# Designing a minibinder against FMN reductase

The starting design is a helical minibinder of 74 residues, set against FMN reductase.

Target sequence: MIITILTGSYNLNGTSNTLVNEFIRGASENGHEIHRYDTAHLDIHACTGCNRCGMDGECIFDDDMNEILKSILKSDLIVFATPIYYFAMTAPLKACIDRFYSQTMRISSKGLKSVLITTCWNTDDSTVNPVIWHYEKMVDYMNYENMGRIIARGSGTVNMMPKHFLTDSYELAKKL

Starting binder: VKFLDVAELKKMSPEDRERFIAEFFYLFDGGFHGYKDPDDPALIERARKFAESLDEAELERFLKFQKKTLEQAQ

Predicted starting complex, target first:
């Protein structure tokens, strides 16, 4: 498969990126082609709602989103990887997702497989439920096929993170 | 706008399918393309090119997306 991975953390050594590294290890062992995009450090303008693209066209912004959209449109699987900030994904990842609008008719038509990898400090369900509901709504709206989720509670730092989440991320990718 | 299932769309002539897709593009156009009405030849041409770019499975998923989008507008 061709896999596009969108990461939302500013911390390249943080827990969500550590789980992505394990996902990539598992996926690479299966011979999958990996395209990883660090949305927190890429040049991605937020969608302004101008509708110049009409859901199927070029955006007015000429930035790093152009390469991300090309990658998504040739991919079989999209991975969303983010820590939980204020019960949601990070602002850079959300800005990237908002820009799907310019190709949203084509993306939603591909039948992409999807994966969620998310991390949080808290161990309770109430912290993660909003991001899970948001992901599930996007899966339904965009006609994604959910292939799995890694919901790494108690994972504020790499030293805190239960090691089974590393194995879970690797094994999820090995099953693809 | 009519809510058709995928089986009904598969039975449509290419021309009727293009008009169905063109109505969706017309409704969600922000006014920047300057379409006169749903029968605008430029709009029909855009809908035809879009439909031709999709295989059958992709077209079915687009119709599901179109239906969900129209339902949210209500």
């Amino acid at each position: 498969m061709i896999i596009t991975i969108l990461t939302g953390s500013y911390n390249l050594n943080g827990t969500s990126n550590t789980l992505v590294n394990e996902f990539i290890r598992g996926a690479s062992e299966n011979g999958h082609e990996i395209h990883r995009y660090d949305t927190a450090h890429l040049d991605i303008h937020a969608c302004t709602g101008c509708n110049r693209c009409g859901m199927d066209g070029e955006c007015i912004f000429d930035d790093d989103m152009n390469e991300i959209l090309k990658s998504i449109l040739k991919s079989d699987l999209i991975v969303f990887a983010t820590p939980i900030y204020y019960f949601a994904m990070t602002a850079p990842l959300k800005a990237c997702i908002d820009r799907f609008y310019s190709q949203t008719m084509r993306i939603s038509s591909k039948g992409l497989k999807s994966v969620l990898i998310t991390t949080c400090w808290n161990t309770d369900d109430s912290t993660v439920n909003p991001v899970i509901w948001h992901y599930e709504k996007m899966v339904d709206y965009m006609n994604y096929e959910n292939m799995g989720r890694i919901i790494a509670r108690g994972s504020g730092t790499v030293n805190m993170m239960p090691k089974h989440f590393l194995t879970d991320s690797y094994e999820l990718a090995k099953k693809l | 706008v009519k809510f058709l299932d995928v089986a009904e769309l598969k039975k449509m002539s290419p021309e009727d399918r293009e008009r169905f897709i063109a109505e969706f593009f017309y409704l969600f156009d922000g006014g920047f393309h300057g379409y006169k009405d749903p029968d605008d030849p430029a709009l029909i041409e855009r809908a035809r090119k879009f439909a031709e770019s999709l295989d059958e499975a992709e077209l079915e998923r687009f119709l599901k997306f179109q239906k969900k989008t129209l339902e949210q507008a209500q």

Binder helices 2, 3 and 4 surround target M105 with phenylalanines. Helix 2 and the following loop also meet the target loop around N51, while helix 4 runs past target S109 to Y141 and N143. All structures and binding effects here are computed and would need testing by experiment.

Each candidate is compared with the baseline, the best design so far. Residues belong to the binder unless marked as the target's.

## 1. Positions 28 and 32

Changing F to V at position 28 and F to R at position 32 is predicted to leave the binder better able to bind. The smaller V28, in helix 2, keeps both the packing against target M55 and the backbone hydrogen bond to target N51. In the loop, F32 rests against target N51 and R52, whereas R32 hydrogen-bonds to the backbone of target C50. Either mutation could explain the gain, and both enter the baseline.

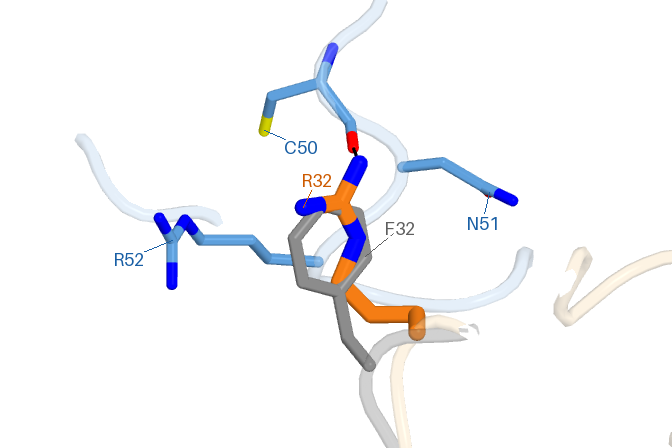
F to R at position 32 beside target C50, N51 and R52, with the old side chain gray, the new one orange and target residues blue. Here and below, any dashes link polar atoms that lie close in one sampled model; some don't hold up in repeat predictions, and the text doesn't count them.

## 2. Positions 29, 61 and 62

With D to R at position 29, R to K at position 61 and F to Y at position 62, the candidate roughly matches the baseline in predicted binding. R29 gains hydrogen bonds to the backbone of target G54 and D56, but K61 loses arginine's bonds to the backbone of target S109 and K110. Y62 still lies against target M105. Gains and losses may cancel, and the baseline stays.

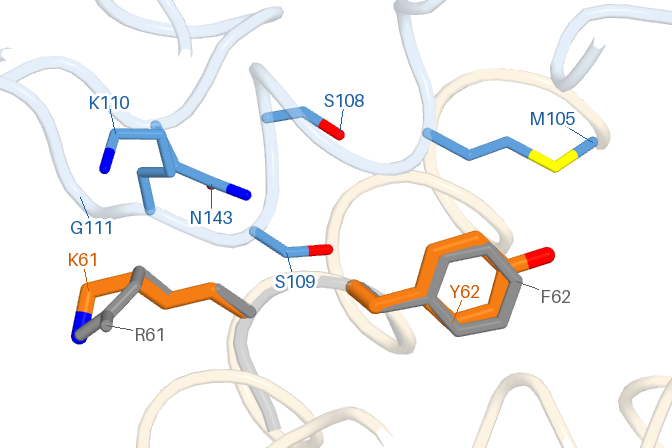
R to K at position 61 and F to Y at position 62, with target M105, S109, K110 and N143.

## 3. Positions 50, 61 and 64

Together, F to Y at position 50, R to Q at position 61 and K to F at position 64 are predicted to disfavor binding strongly. No reliable placement emerges, so the new contacts are unknown. The set alters F50, which covers target M105 and R106, along with the well-connected R61 and the peripheral K64. No single culprit can be named, and none is kept.

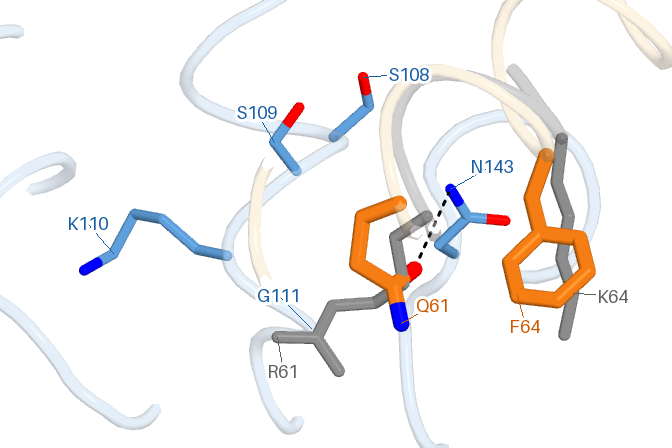
R to Q at position 61 and K to F at position 64, with target S109, K110 and N143.

## 4. Positions 27, 29 and 39

The variant with L to K at position 27, D to T at position 29 and D to T at position 39 is expected to bind better. Positions 27 and 39 make no lasting target contact, and T29 only grazes target N51 and G54. Nearby, H33 gains a hydrogen bond to the backbone of target N51 as R32 loses its bond to target C50. These contacts do not explain the gain. All three mutations carry forward.

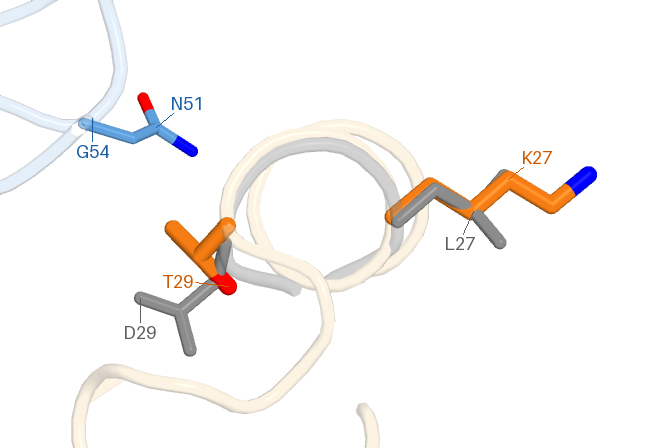
D to T at position 29 and L to K at position 27, with target N51 and G54.

## 5. Position 49

K to R at position 49 comes out about level with the baseline in predicted binding. This helix 3 position stays positively charged, and neither side chain engages the target steadily. K49 remains.

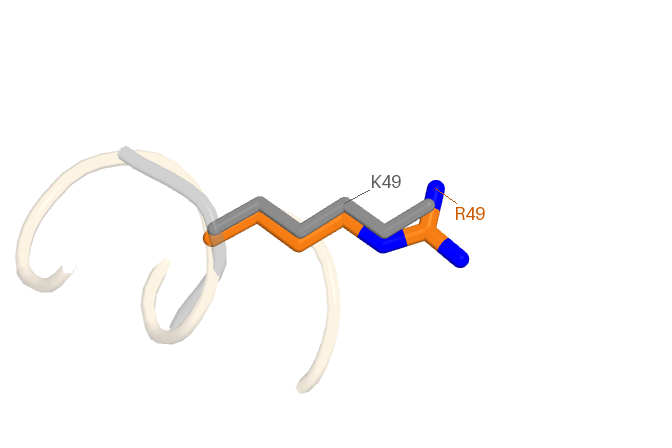
K to R at position 49, with no target residue near enough to draw.

## 6. Position 58

On its own, E to Y at position 58 appears to disfavor binding sharply in the model. E58, in helix 4, sits against target S109; with tyrosine, the complex cannot be placed with confidence. A bulky ring may fit poorly here, or the negative charge may be useful near target K110. E58 stays.

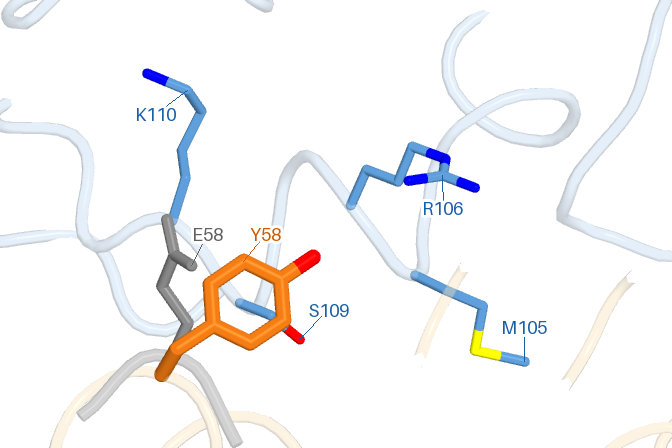
E to Y at position 58, with target R106, S109 and K110.

## 7. Position 25

F to Q at position 25 is predicted to make the binder better able to bind. Like phenylalanine, glutamine touches target M105, but its amide also hydrogen-bonds to the backbone of target G54. F24 and T29 pack more extensively against that target loop, although V28 and H33 each lose a hydrogen bond to target N51. Glutamine plausibly suits a spot where a nonpolar side chain meets exposed backbone. Q25 joins the baseline.

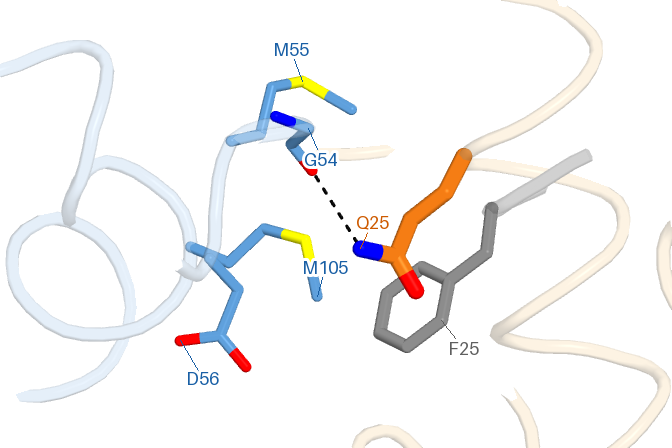
F to Q at position 25, with target G54, M55 and M105.

## 8. Position 58

E to H at position 58 underperforms the baseline in predicted binding. Histidine still contacts target S109, while the distant H33 loses a backbone hydrogen bond with target N51. As with tyrosine, a ring replaces a flexible acid, so shape or charge could be responsible. E58 is retained.

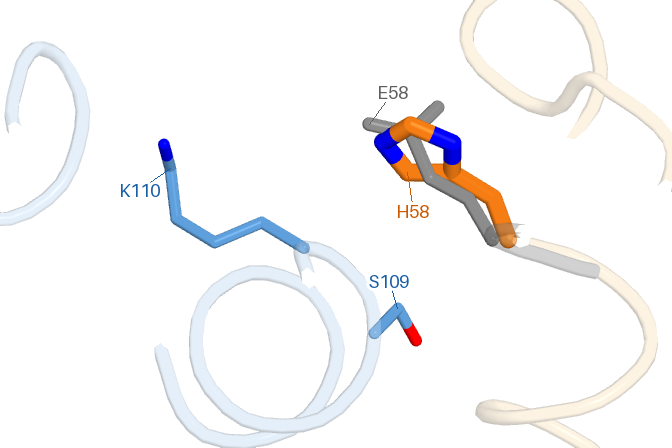
E to H at position 58, with target S109 and K110.

## 9. Positions 6, 32 and 33

Taken together, V to L at position 6, R to A at position 32 and H to A at position 33 are predicted to favor binding. L6, in helix 1, has no stable target contact. A32 preserves the packing against target N51, and A33 trades contacts with target N51 and G54 for one with target R52. Small residues may let the two loops settle together, with less positive charge near target R52, but the effects are not separated. All three are adopted.

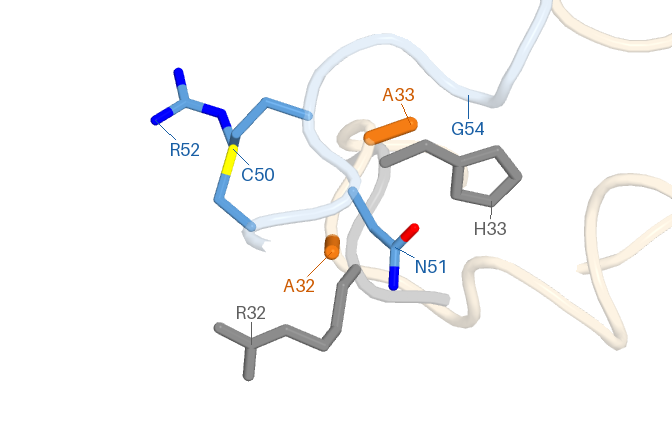
R to A at position 32 and H to A at position 33, with target N51, R52 and G54.

## 10. Positions 32, 65 and 72

Changing A to L at position 32, F to I at position 65 and Q to M at position 72 is expected to leave the binder far less able to bind. The model finds no dependable arrangement. F65 spans target T104, M105, S108 and Y141, a surface isoleucine may be unable to cover. However, the residues touching target N51 and Y141 at positions 32 and 72 also change, so blame is uncertain. The baseline stands.

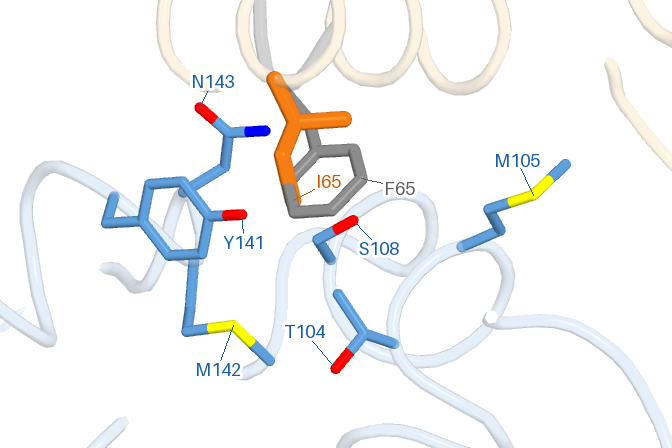
F to I at position 65, with target T104, M105, S108 and Y141.

## 11. Position 47

A to N at position 47 falls far below the baseline in predicted binding. A47, in helix 3, has no steady contact with the target, and N47 merely brushes target M105. The contacts explain little; a larger polar residue may disturb the binder's own packing. A47 stays.

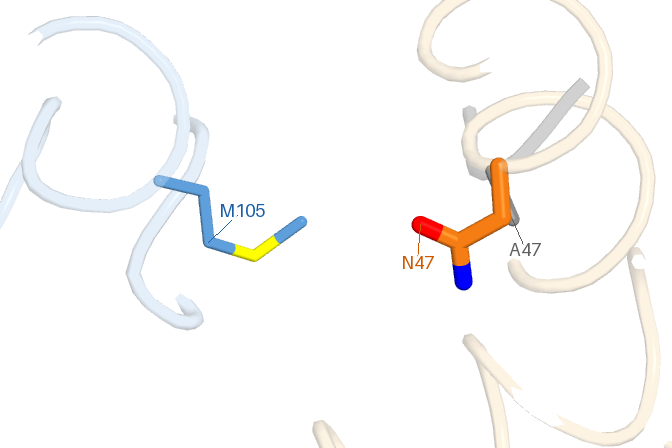
A to N at position 47, with target M105.

## 12. Positions 46 and 61

As a pair, R to K at position 46 and R to N at position 61 appear about neutral for modelled binding. K46 keeps the hydrogen bond to the backbone of target D56. N61 loses contact with target K110 and G111 but retains hydrogen bonds to target S109 and N143, which may suffice. Both arginines remain in the baseline.

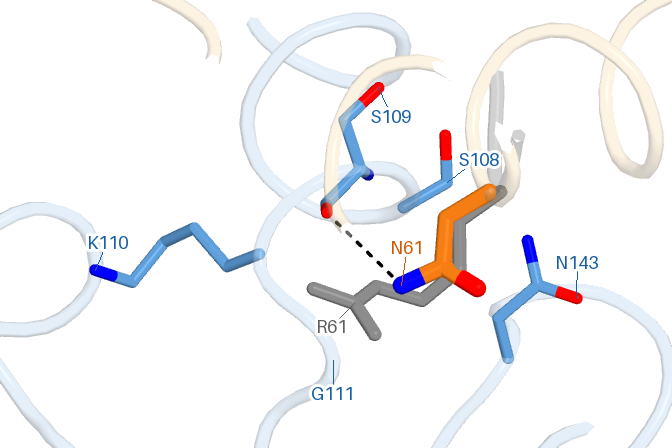
R to N at position 61, with target S109, K110, G111 and N143.

## 13. Positions 46, 47 and 61

The variant with R to K at position 46, A to N at position 47 and R to N at position 61 is predicted to bind far less well. K46 and N61 make the same hydrogen bonds as in candidate 12. That pair is neutral, whereas N47 alone is damaging, so position 47 is the likely cause. The set is dropped.

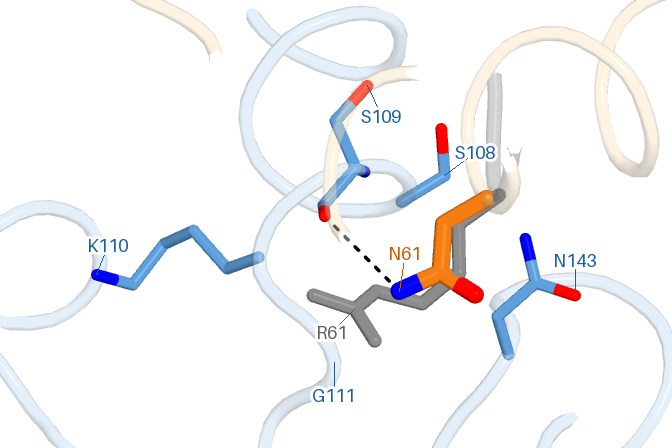
R to N at position 61 in this candidate, with target S109, K110 and N143.

## 14. Position 61

R to S at position 61 trails the baseline in predicted binding. Serine keeps the backbone hydrogen bond to target N143 but loses the bonds to target S109 and K110 and the packing against target G111 and N143. It is probably too short: lysine and asparagine, both tolerated alongside other mutations, still pack against target N143. R61 stays.

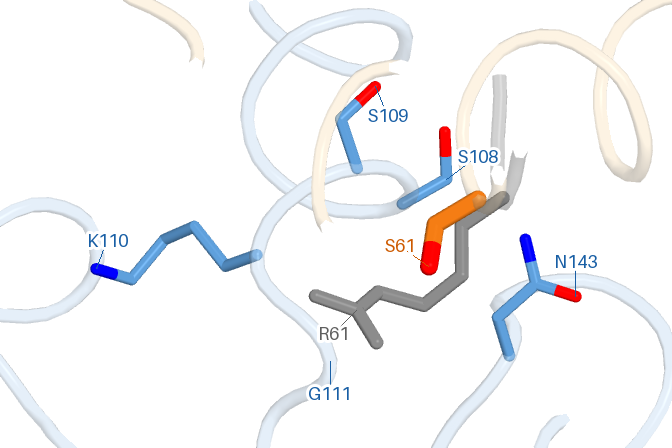
R to S at position 61, with target S109, K110, G111 and N143.

## 15. Positions 21, 24 and 33

Combined, I to M at position 21, F to H at position 24 and A to N at position 33 are predicted to disfavor binding heavily. The binder's placement becomes uncertain. F24 lies against target M55 and M105, and the more polar histidine may suit these methionines poorly. Changes to I21, at the edge of target M105, or A33, beside target R52, could also contribute. None is kept.

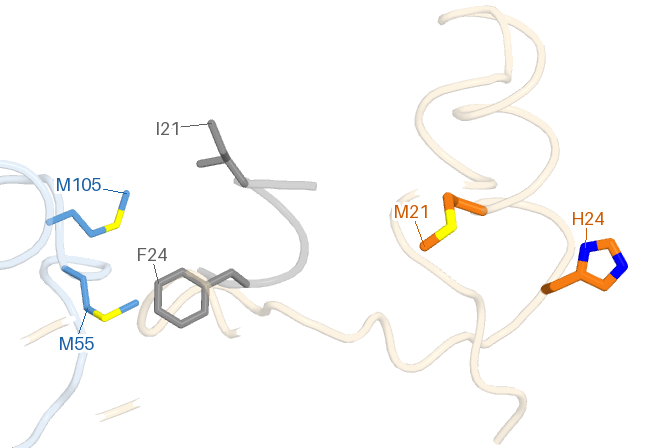
F to H at position 24 and I to M at position 21, laid onto the earlier design's pose, with target M55 and M105.

## 16. Positions 25, 29 and 32

Changing Q to F at position 25, T to D at position 29 and A to E at position 32 is expected to leave the binder much less able to bind. F25 loses the hydrogen bond to target G54, consistent with candidate 7. D29 exchanges packing along target N51, G54 and M55 for a backbone hydrogen bond to target N51, which E32 still touches. The added acids might also be unwelcome near target D56. The baseline holds.

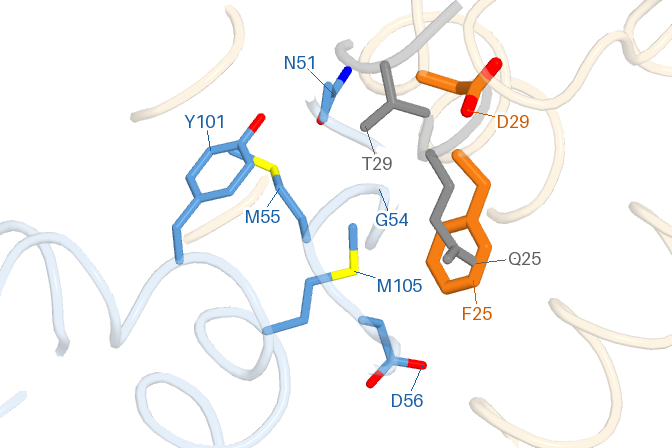
Q to F at position 25 and T to D at position 29, with target N51, G54, M55 and M105.

## The resulting design

Candidate 9 is the best overall, with a confidently modelled interface and predicted binding far better than the start. It carries L6, Q25, K27, V28, T29, A32, A33 and T39.

Final binder: VKFLDLAELKKMSPEDRERFIAEFQYKVTGGAAGYKDPTDPALIERARKFAESLDEAELERFLKFQKKTLEQAQ

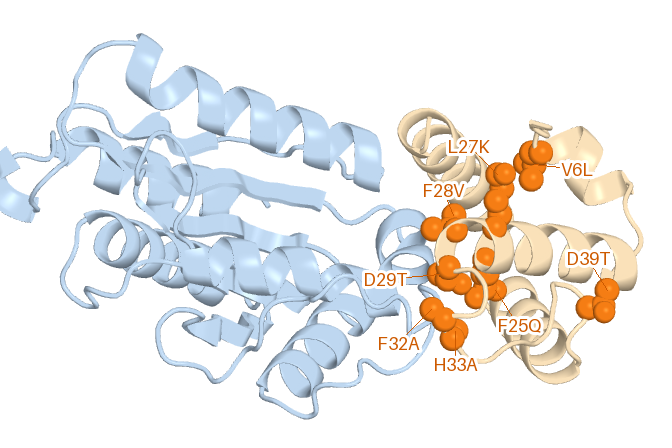
The final complex, with the target pale blue, the binder pale orange and side chains that differ from the start as orange spheres.

## What this target wants

The predictions favor aromatic residues at binder positions 24, 50, 62 and 65 around target M105, though none is tested alone. Along the target loop from N51 to D56, they favor glutamine at 25, arginine or lysine at 46, and compact residues at 28, 29, 32 and 33, whose support comes from grouped mutations.

Near target S109, they favor glutamate at 58 and a polar residue at 61 that also reaches target N143, as arginine does. Binder S53, K68 and T69, never varied, supply hydrogen bonds to target R106, D140, N143 and Y141.

The clearest changes to avoid, on these predictions, are tyrosine or histidine at 58, serine at 61, a return to phenylalanine at 25, and asparagine at 47, where alanine is preferred despite making no steady target contact.